Interviewer: A tryptophan on a helix, beside a strand of the target, marks this site on methyltransferase type 11 from Nocardia. The binder is a 66-residue minibinder.

The target sequence is: MAATDWALKQCRRRNLHILDLGSGTGKLTANLVAIGARVTAVEPDEWMRATLADQYPQVVVKAGSAEAIPLPDNSMDAVLIGQAFHLFDRDRALSEVARVLRPGGTCAALWNQHDTIVPWVSGLHQVVPFLAEDSEEQRLPAHESFTSVEHAGFAQACPCTVTSLTGMIGTHAVVRAVSQREREALLNSVSEYLREAPALRGETFDFPLVTEVFRCTLRV

The starting binder is: SNYLEIQIGWDEDAGKFRVNFYNRDANGKVLAWVSVVIEDPDLTPDDDPAEVFAQHYPNLKQYLDI

The two are predicted to dock like this:
């Protein structure tokens, strides 16, 4: 994945030890394993840790928070944060990231965004307005321990079906927080929109995405 | 064919020059982009962006594969 490669481009070691901070069920973990990195995952939710450990038994999975990372000082080459930085206490989390990183180590926050320049994607956001998220909370803030933040974006495509995309939307926190009746009505509206969208041909189609990365380096 | 678009200017919030690189396809769609800050304490807002760019990015080829 080009975004992960860019995030890690300044790391010079052959055998990178990478912390997946706030790993969830392991979507970013999968990419890190695929490039052959040594991965430690930190996730506060027991169910998510169990799911990740079942799928990636080679990954060290620890209970913890970004505000109190259960790892030694100067132990990680990089800390990557997939879709999770907005949930952290930003200053406390970055202080802990600085503590666990080796000198010159990398911190990066990664986000998969919908490519709303594509008209059917923009139309989907009209059906489901909460998909339009505020990007301000996704940025890494300036922090005294780190260099100035660098920012990159990479066009991606995710093959999906009406069913798989509707299901993905159904996992969103806003969808899980409403009544069963409201959830079913929303997901039916999504399915109907996708089936009727003129640009979508065939059983499978590409969902256009942009992966954004905010990266900084621990000052030496 | 794809092309590289470059923008450079003073970022008031960072107090530094910022360089944006855009890799675009023939239709102008952004395929990838990078926004970086020049870490040079001697630079001021009055410096010429073209001269700053030439000084800090003498080998443009390294940015064609972002």

What do the outcomes rest on?

Designer: Every structure and binding outcome here is computed, and none has been checked by experiment.

Interviewer: The starting design is our current lead. Does changing its leucine 31 to glutamine leave the target bound more firmly?

Designer: No, just as firmly, by prediction. Position 31 sits in the binder's third strand and makes a backbone-to-backbone hydrogen bond with target Ala155. Glutamine keeps that bond, which needs no particular side chain. The current lead stays as it is.

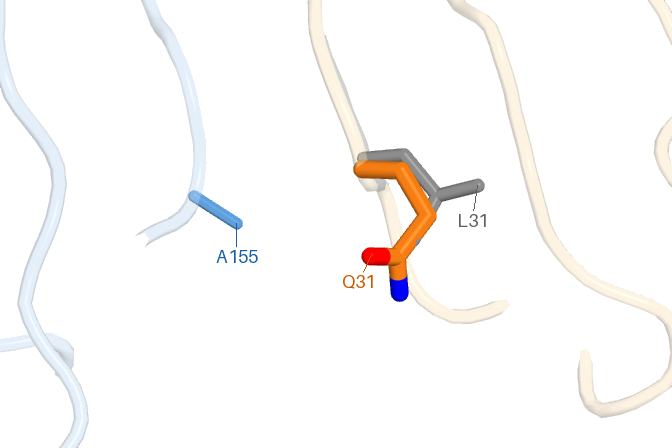
Leucine 31 to glutamine beside target Ala155, with the old side chain gray, the new one orange and target residues blue. Only one of the repeated predictions is pictured each time, with dashes for its possible hydrogen bonds; the text counts only contacts that most of the models share.

Interviewer: Would the alanine 32 to proline mutant bind less well than the current lead?

Designer: Yes, it is predicted to bind far less well. Binder Ala32 rests against target Phe154, whereas the proline mutant cannot be placed reliably on the target. Proline lacks an amide hydrogen and restricts the backbone, so it may distort the strand that pairs with the target.

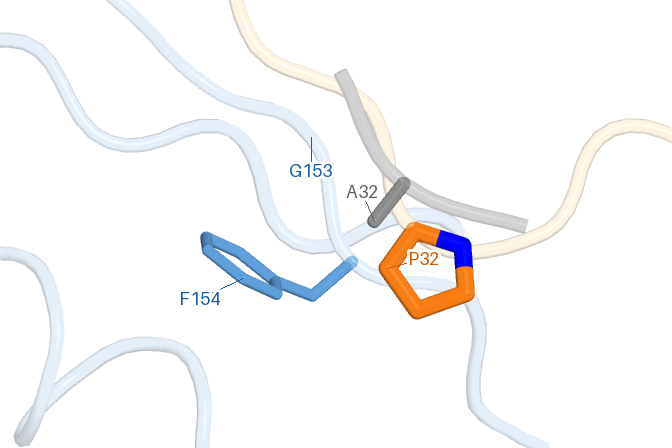
Alanine 32 to proline, with target Gly153 and Phe154.

Interviewer: In short, what is the expected effect of glutamate 39 to histidine?

Designer: Essentially none is expected. In a binder loop, Glu39 hydrogen-bonds to target Ser148, including its backbone. Histidine keeps a hydrogen bond and also leans on that serine. Elsewhere, binder Asp65 gains a salt bridge to target Lys9, while binder Ser35 and Val36 lose their packing. The changes appear to balance, and the mutation is not kept.

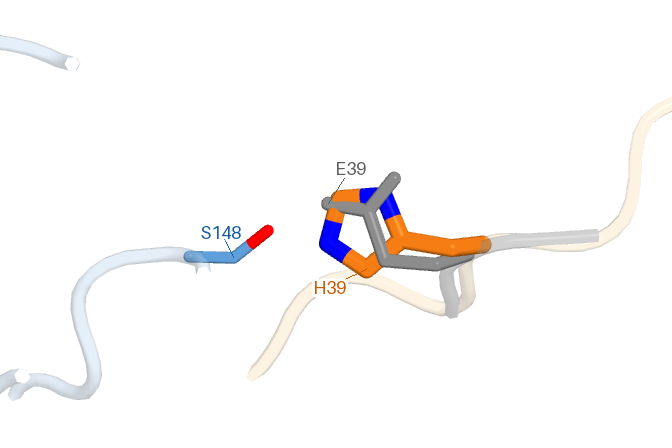
Glutamate 39 to histidine near target Ser148, with the old binder laid onto the new pose.

Interviewer: Tell me if alanine 32 to leucine compromises binding.

Designer: Yes, predicted binding is severely compromised. Where alanine fits against target Phe154, leucine leaves no trustworthy bound arrangement. Leucine is normally comfortable in a strand and beside an aromatic ring, so the likely problem is too little room.

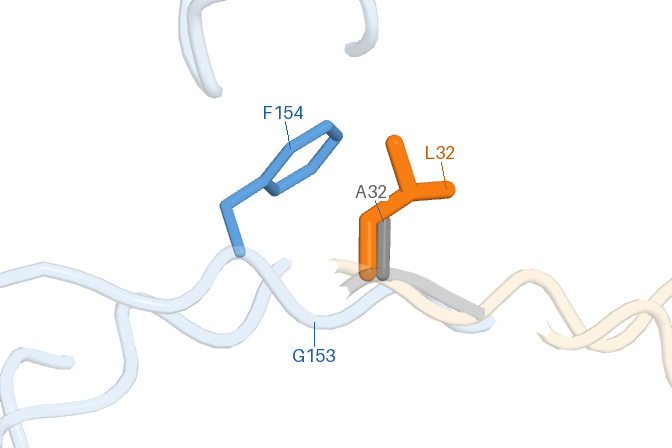
Alanine 32 to leucine, with target Gly153 and Phe154.

Interviewer: Good or bad for binding: glutamate 39 to lysine?

Designer: Bad, in the prediction. Glutamate hydrogen-bonds to target Ser148, but the lysine mutant's placement is too uncertain to assign contacts. The mutation reverses the charge in the neighborhood of target Arg219, so repulsion is a plausible cause. That would fit the tolerance for histidine, which is mostly neutral.

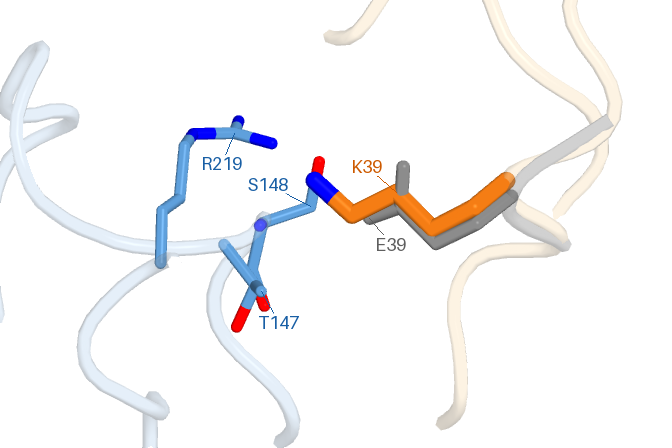
Glutamate 39 to lysine, laid onto the earlier design's pose, with target Thr147, Ser148 and Arg219.

Interviewer: Does glutamate 39 to asparagine give a firmer hold than the current lead has?

Designer: No, the modelled hold is about the same. Asparagine only grazes target Ser148, giving up glutamate's hydrogen bonds, and binder Val37 also stops packing there. Those bonds therefore seem dispensable, which suggests that lysine's trouble goes beyond losing them. Glu39 stays.

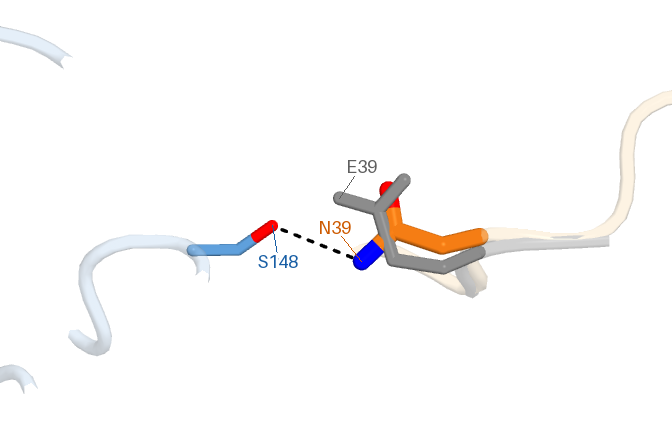
Glutamate 39 to asparagine near target Ser148, with the old binder laid onto the new pose.

Interviewer: Would the arginine 18 to asparagine mutant bind less well?

Designer: No, it is predicted to bind about as well. Arg18, in the binder's second strand, just brushes target Val149, and asparagine makes no consistent contact. Some packing shifts around binder Ser35, Val36 and Glu39, but the long, charged side chain seems to contribute little. The current lead is unchanged.

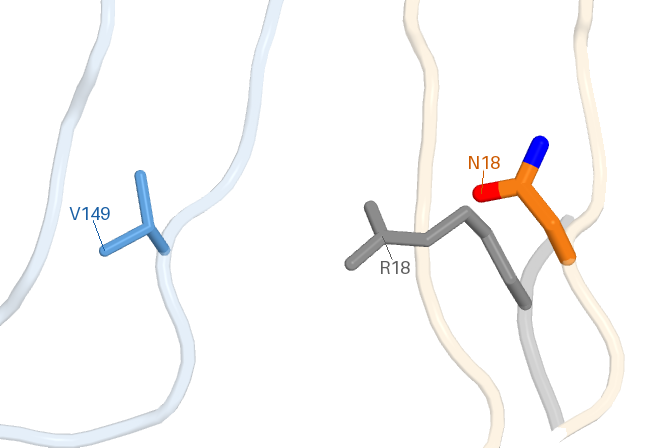
Arginine 18 to asparagine, with target Val149.

Interviewer: What should we expect from asparagine 2 to aspartate?

Designer: No real effect on binding is expected. This position lies in a loop at the binder's amino terminus, and neither residue keeps in touch with the target. The added negative charge has no apparent partner there, and it is not carried forward.

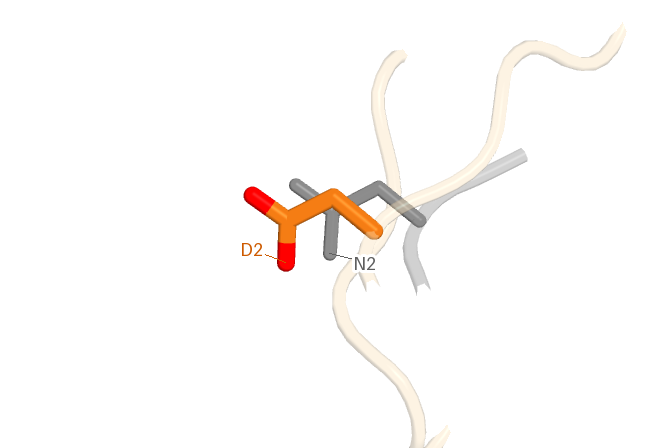
Asparagine 2 to aspartate, with no target residue close enough to be drawn.

Interviewer: Does leucine 31 to alanine compromise binding?

Designer: No, predicted binding is intact. The backbone hydrogen bond to target Ala155 survives the loss of most of the side chain. With leucine, glutamine and alanine all performing alike, this position appears to work through its main chain. The current lead keeps leucine.

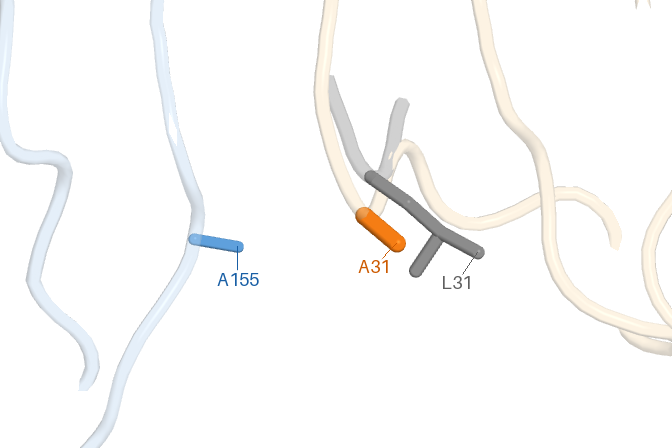
Leucine 31 to alanine, with target Ala155.

Interviewer: Is valine 34 to histidine good or bad for binding?

Designer: Bad, as modelled. Val34, in the binder's third strand, sits against target Trp6, and with histidine no dependable complex emerges. Valine favors strands and offers a compact, nonpolar surface to the tryptophan ring. Histidine is larger and more polar, and either property could spoil the fit.

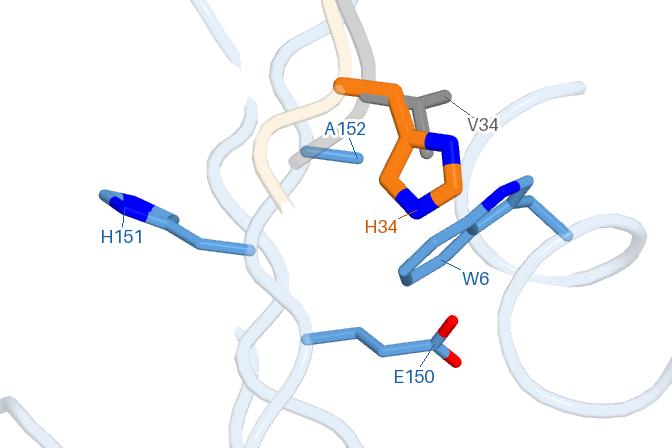
Valine 34 to histidine, with target Trp6, Glu150, His151 and Ala152.

Interviewer: Does tryptophan 33 to phenylalanine leave the target more firmly bound?

Designer: Yes, far more firmly, by prediction. Binder Trp33 lies across target His151, Ala152, Gly153 and Glu212, with a backbone hydrogen bond to Gly153. Phenylalanine keeps all of this except the Glu212 contact, and binder Val37 gains a backbone hydrogen bond to target Glu150. Glycine has no side chain, so it can leave space for a ring from a neighboring strand. The smaller ring may fit that space better and let the strands settle together. This mutant becomes the current lead.

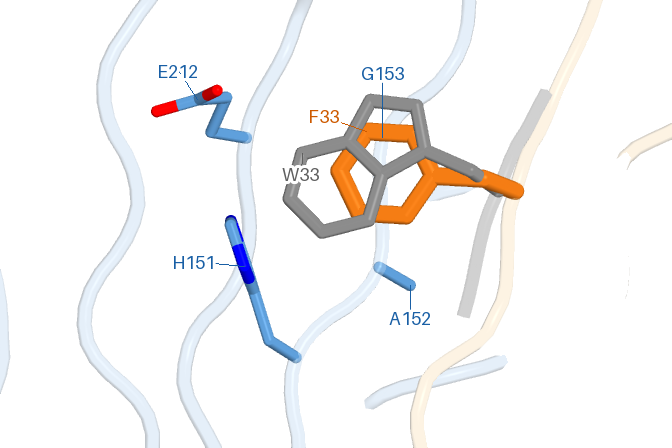
Tryptophan 33 to phenylalanine, with target His151, Ala152, Gly153 and Glu212.

Interviewer: Would changing valine 30 to histidine make this new lead bind less well?

Designer: Yes, far less well in the prediction. Val30, in the loop before the binder's third strand, has only a glancing contact with target Ala155. Histidine lightly touches both Ala155 and target Ile117. Such faint contacts don't explain so large a loss.

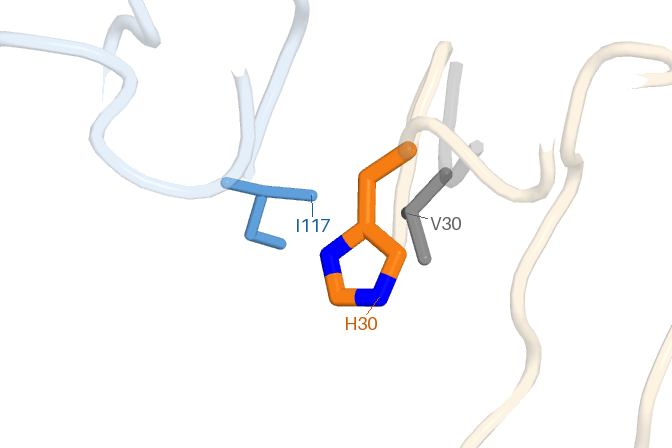
Valine 30 to histidine, with target Ile117.

Interviewer: What is the expected effect of proline 58 to aspartate?

Designer: It is expected to enhance binding greatly. Position 58 is in the binder's helix, and neither residue makes a lasting target contact. However, hydrogen bonds appear from binder Gln62 to target Gln10, binder Tyr63 to target Glu150, and binder Glu39 to target Ser148. Meanwhile, binder Arg18 loses a hydrogen bond to the backbone of target Val149, and binder Ser35 and Val37 lose packing. The benefit is probably indirect: removing proline may let the helix adjust and present its later residues to the target. The current lead now carries both Phe33 and Asp58.

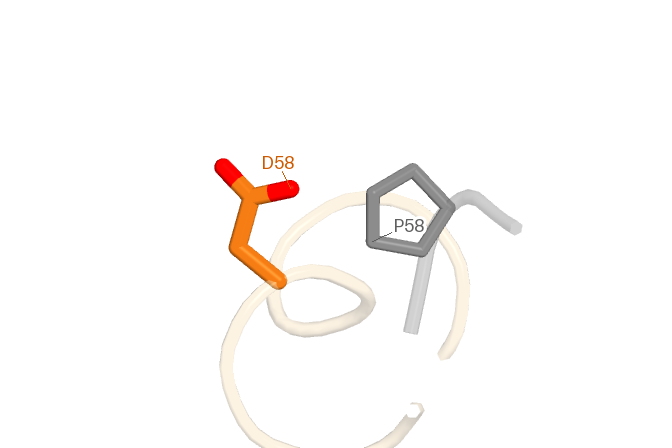
Proline 58 to aspartate, with the old binder laid onto the new pose and no target residue close enough to be drawn.

Interviewer: Tell me whether glutamate 51 to aspartate compromises binding.

Designer: No, computed binding is about the same. This mutation in the binder's helix shortens the side chain and preserves its charge. Neither version engages the target steadily, which probably accounts for the indifference. The current lead keeps glutamate.

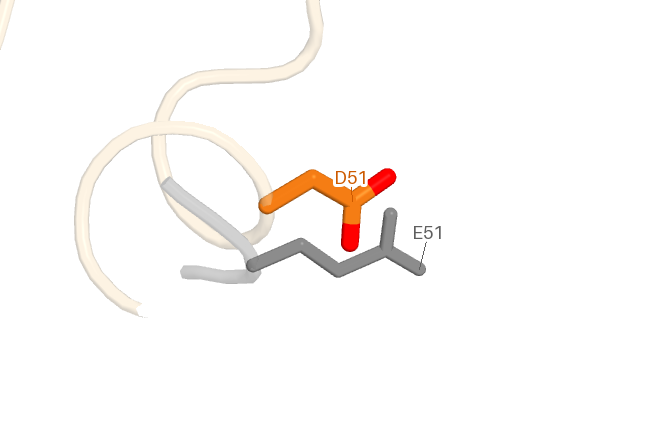
Glutamate 51 to aspartate, with no target residue close enough to be drawn.

Interviewer: Good or bad for binding: phenylalanine 33 to arginine?

Designer: Very bad, by prediction. Arginine keeps the backbone hydrogen bond with target Gly153 and adds a salt bridge to target Glu212, but loses the packing across target His151, Ala152 and Gly153. A surface salt bridge competes with water and apparently cannot replace the ring. Both tryptophan and arginine reach Glu212, and both fare much worse than phenylalanine.

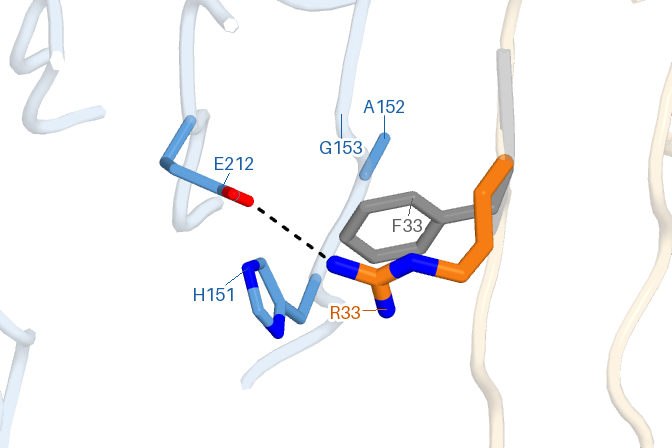
Phenylalanine 33 to arginine, with target His151, Ala152, Gly153 and Glu212.

Interviewer: Does alanine 32 to valine leave the target bound more firmly than the current lead does?

Designer: No, far less firmly, as modelled. Valine still touches target Phe154, but the hydrogen bonds from binder Glu39, Gln62 and Tyr63 disappear. Binder Arg18 and Ser35 regain earlier contacts, while binder Lys16 comes near target Arg219, another positive charge. The extra bulk probably shifts the whole binder, consistent with the crowding suggested by leucine. Alanine stays.

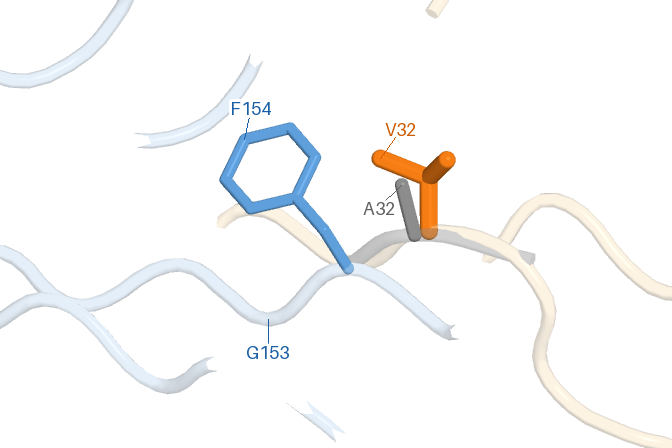
Alanine 32 to valine, with target Gly153 and Phe154.

Interviewer: Which design comes out best overall?

Designer: The one combining tryptophan 33 to phenylalanine with proline 58 to aspartate. It is predicted to bind far better than the starting design, and its interface is modelled with confidence.

Its sequence is: SNYLEIQIGWDEDAGKFRVNFYNRDANGKVLAFVSVVIEDPDLTPDDDPAEVFAQHYDNLKQYLDI

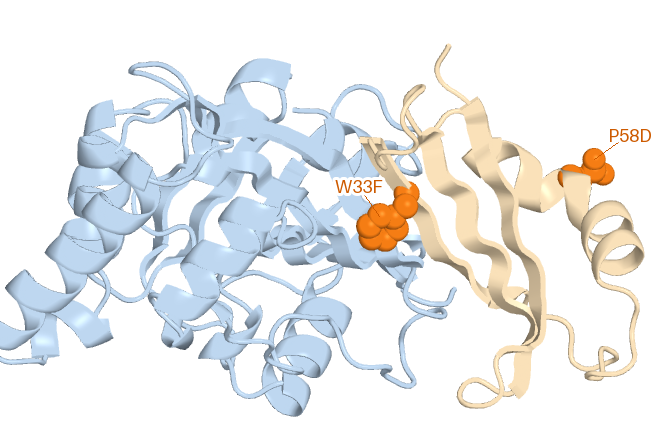
The whole final complex, with the target pale blue, the binder pale orange, and the changed binder side chains, Phe33 and Asp58, as orange spheres.

Interviewer: What does this target want from a binder?

Designer: The predictions favor a strand that pairs with the target's own, using backbone hydrogen bonds from binder positions 31, 33 and 35 to target Ala155, Gly153 and His151. Along that binder strand, they favor a small alanine at 32 against target Phe154, phenylalanine at 33 over target His151 through Gly153, and a compact, nonpolar valine at 34 against target Trp6. The side chain at binder position 31 seems to matter little.

They also favor aspartate over proline at binder position 58. In that design, binder Gln62 and Tyr63 hydrogen-bond to target Gln10 and Glu150, binder Asp65 pairs with target Lys9, and binder Ile66 rests on target Phe154, though no mutant tests those contacts individually.

On the binder, the predictions argue against proline or added bulk at 32, tryptophan or arginine at 33, histidine at 30 or 34, and lysine at 39. On the pairing strand, a close fit appears to count for more than a larger side chain or an extra salt bridge.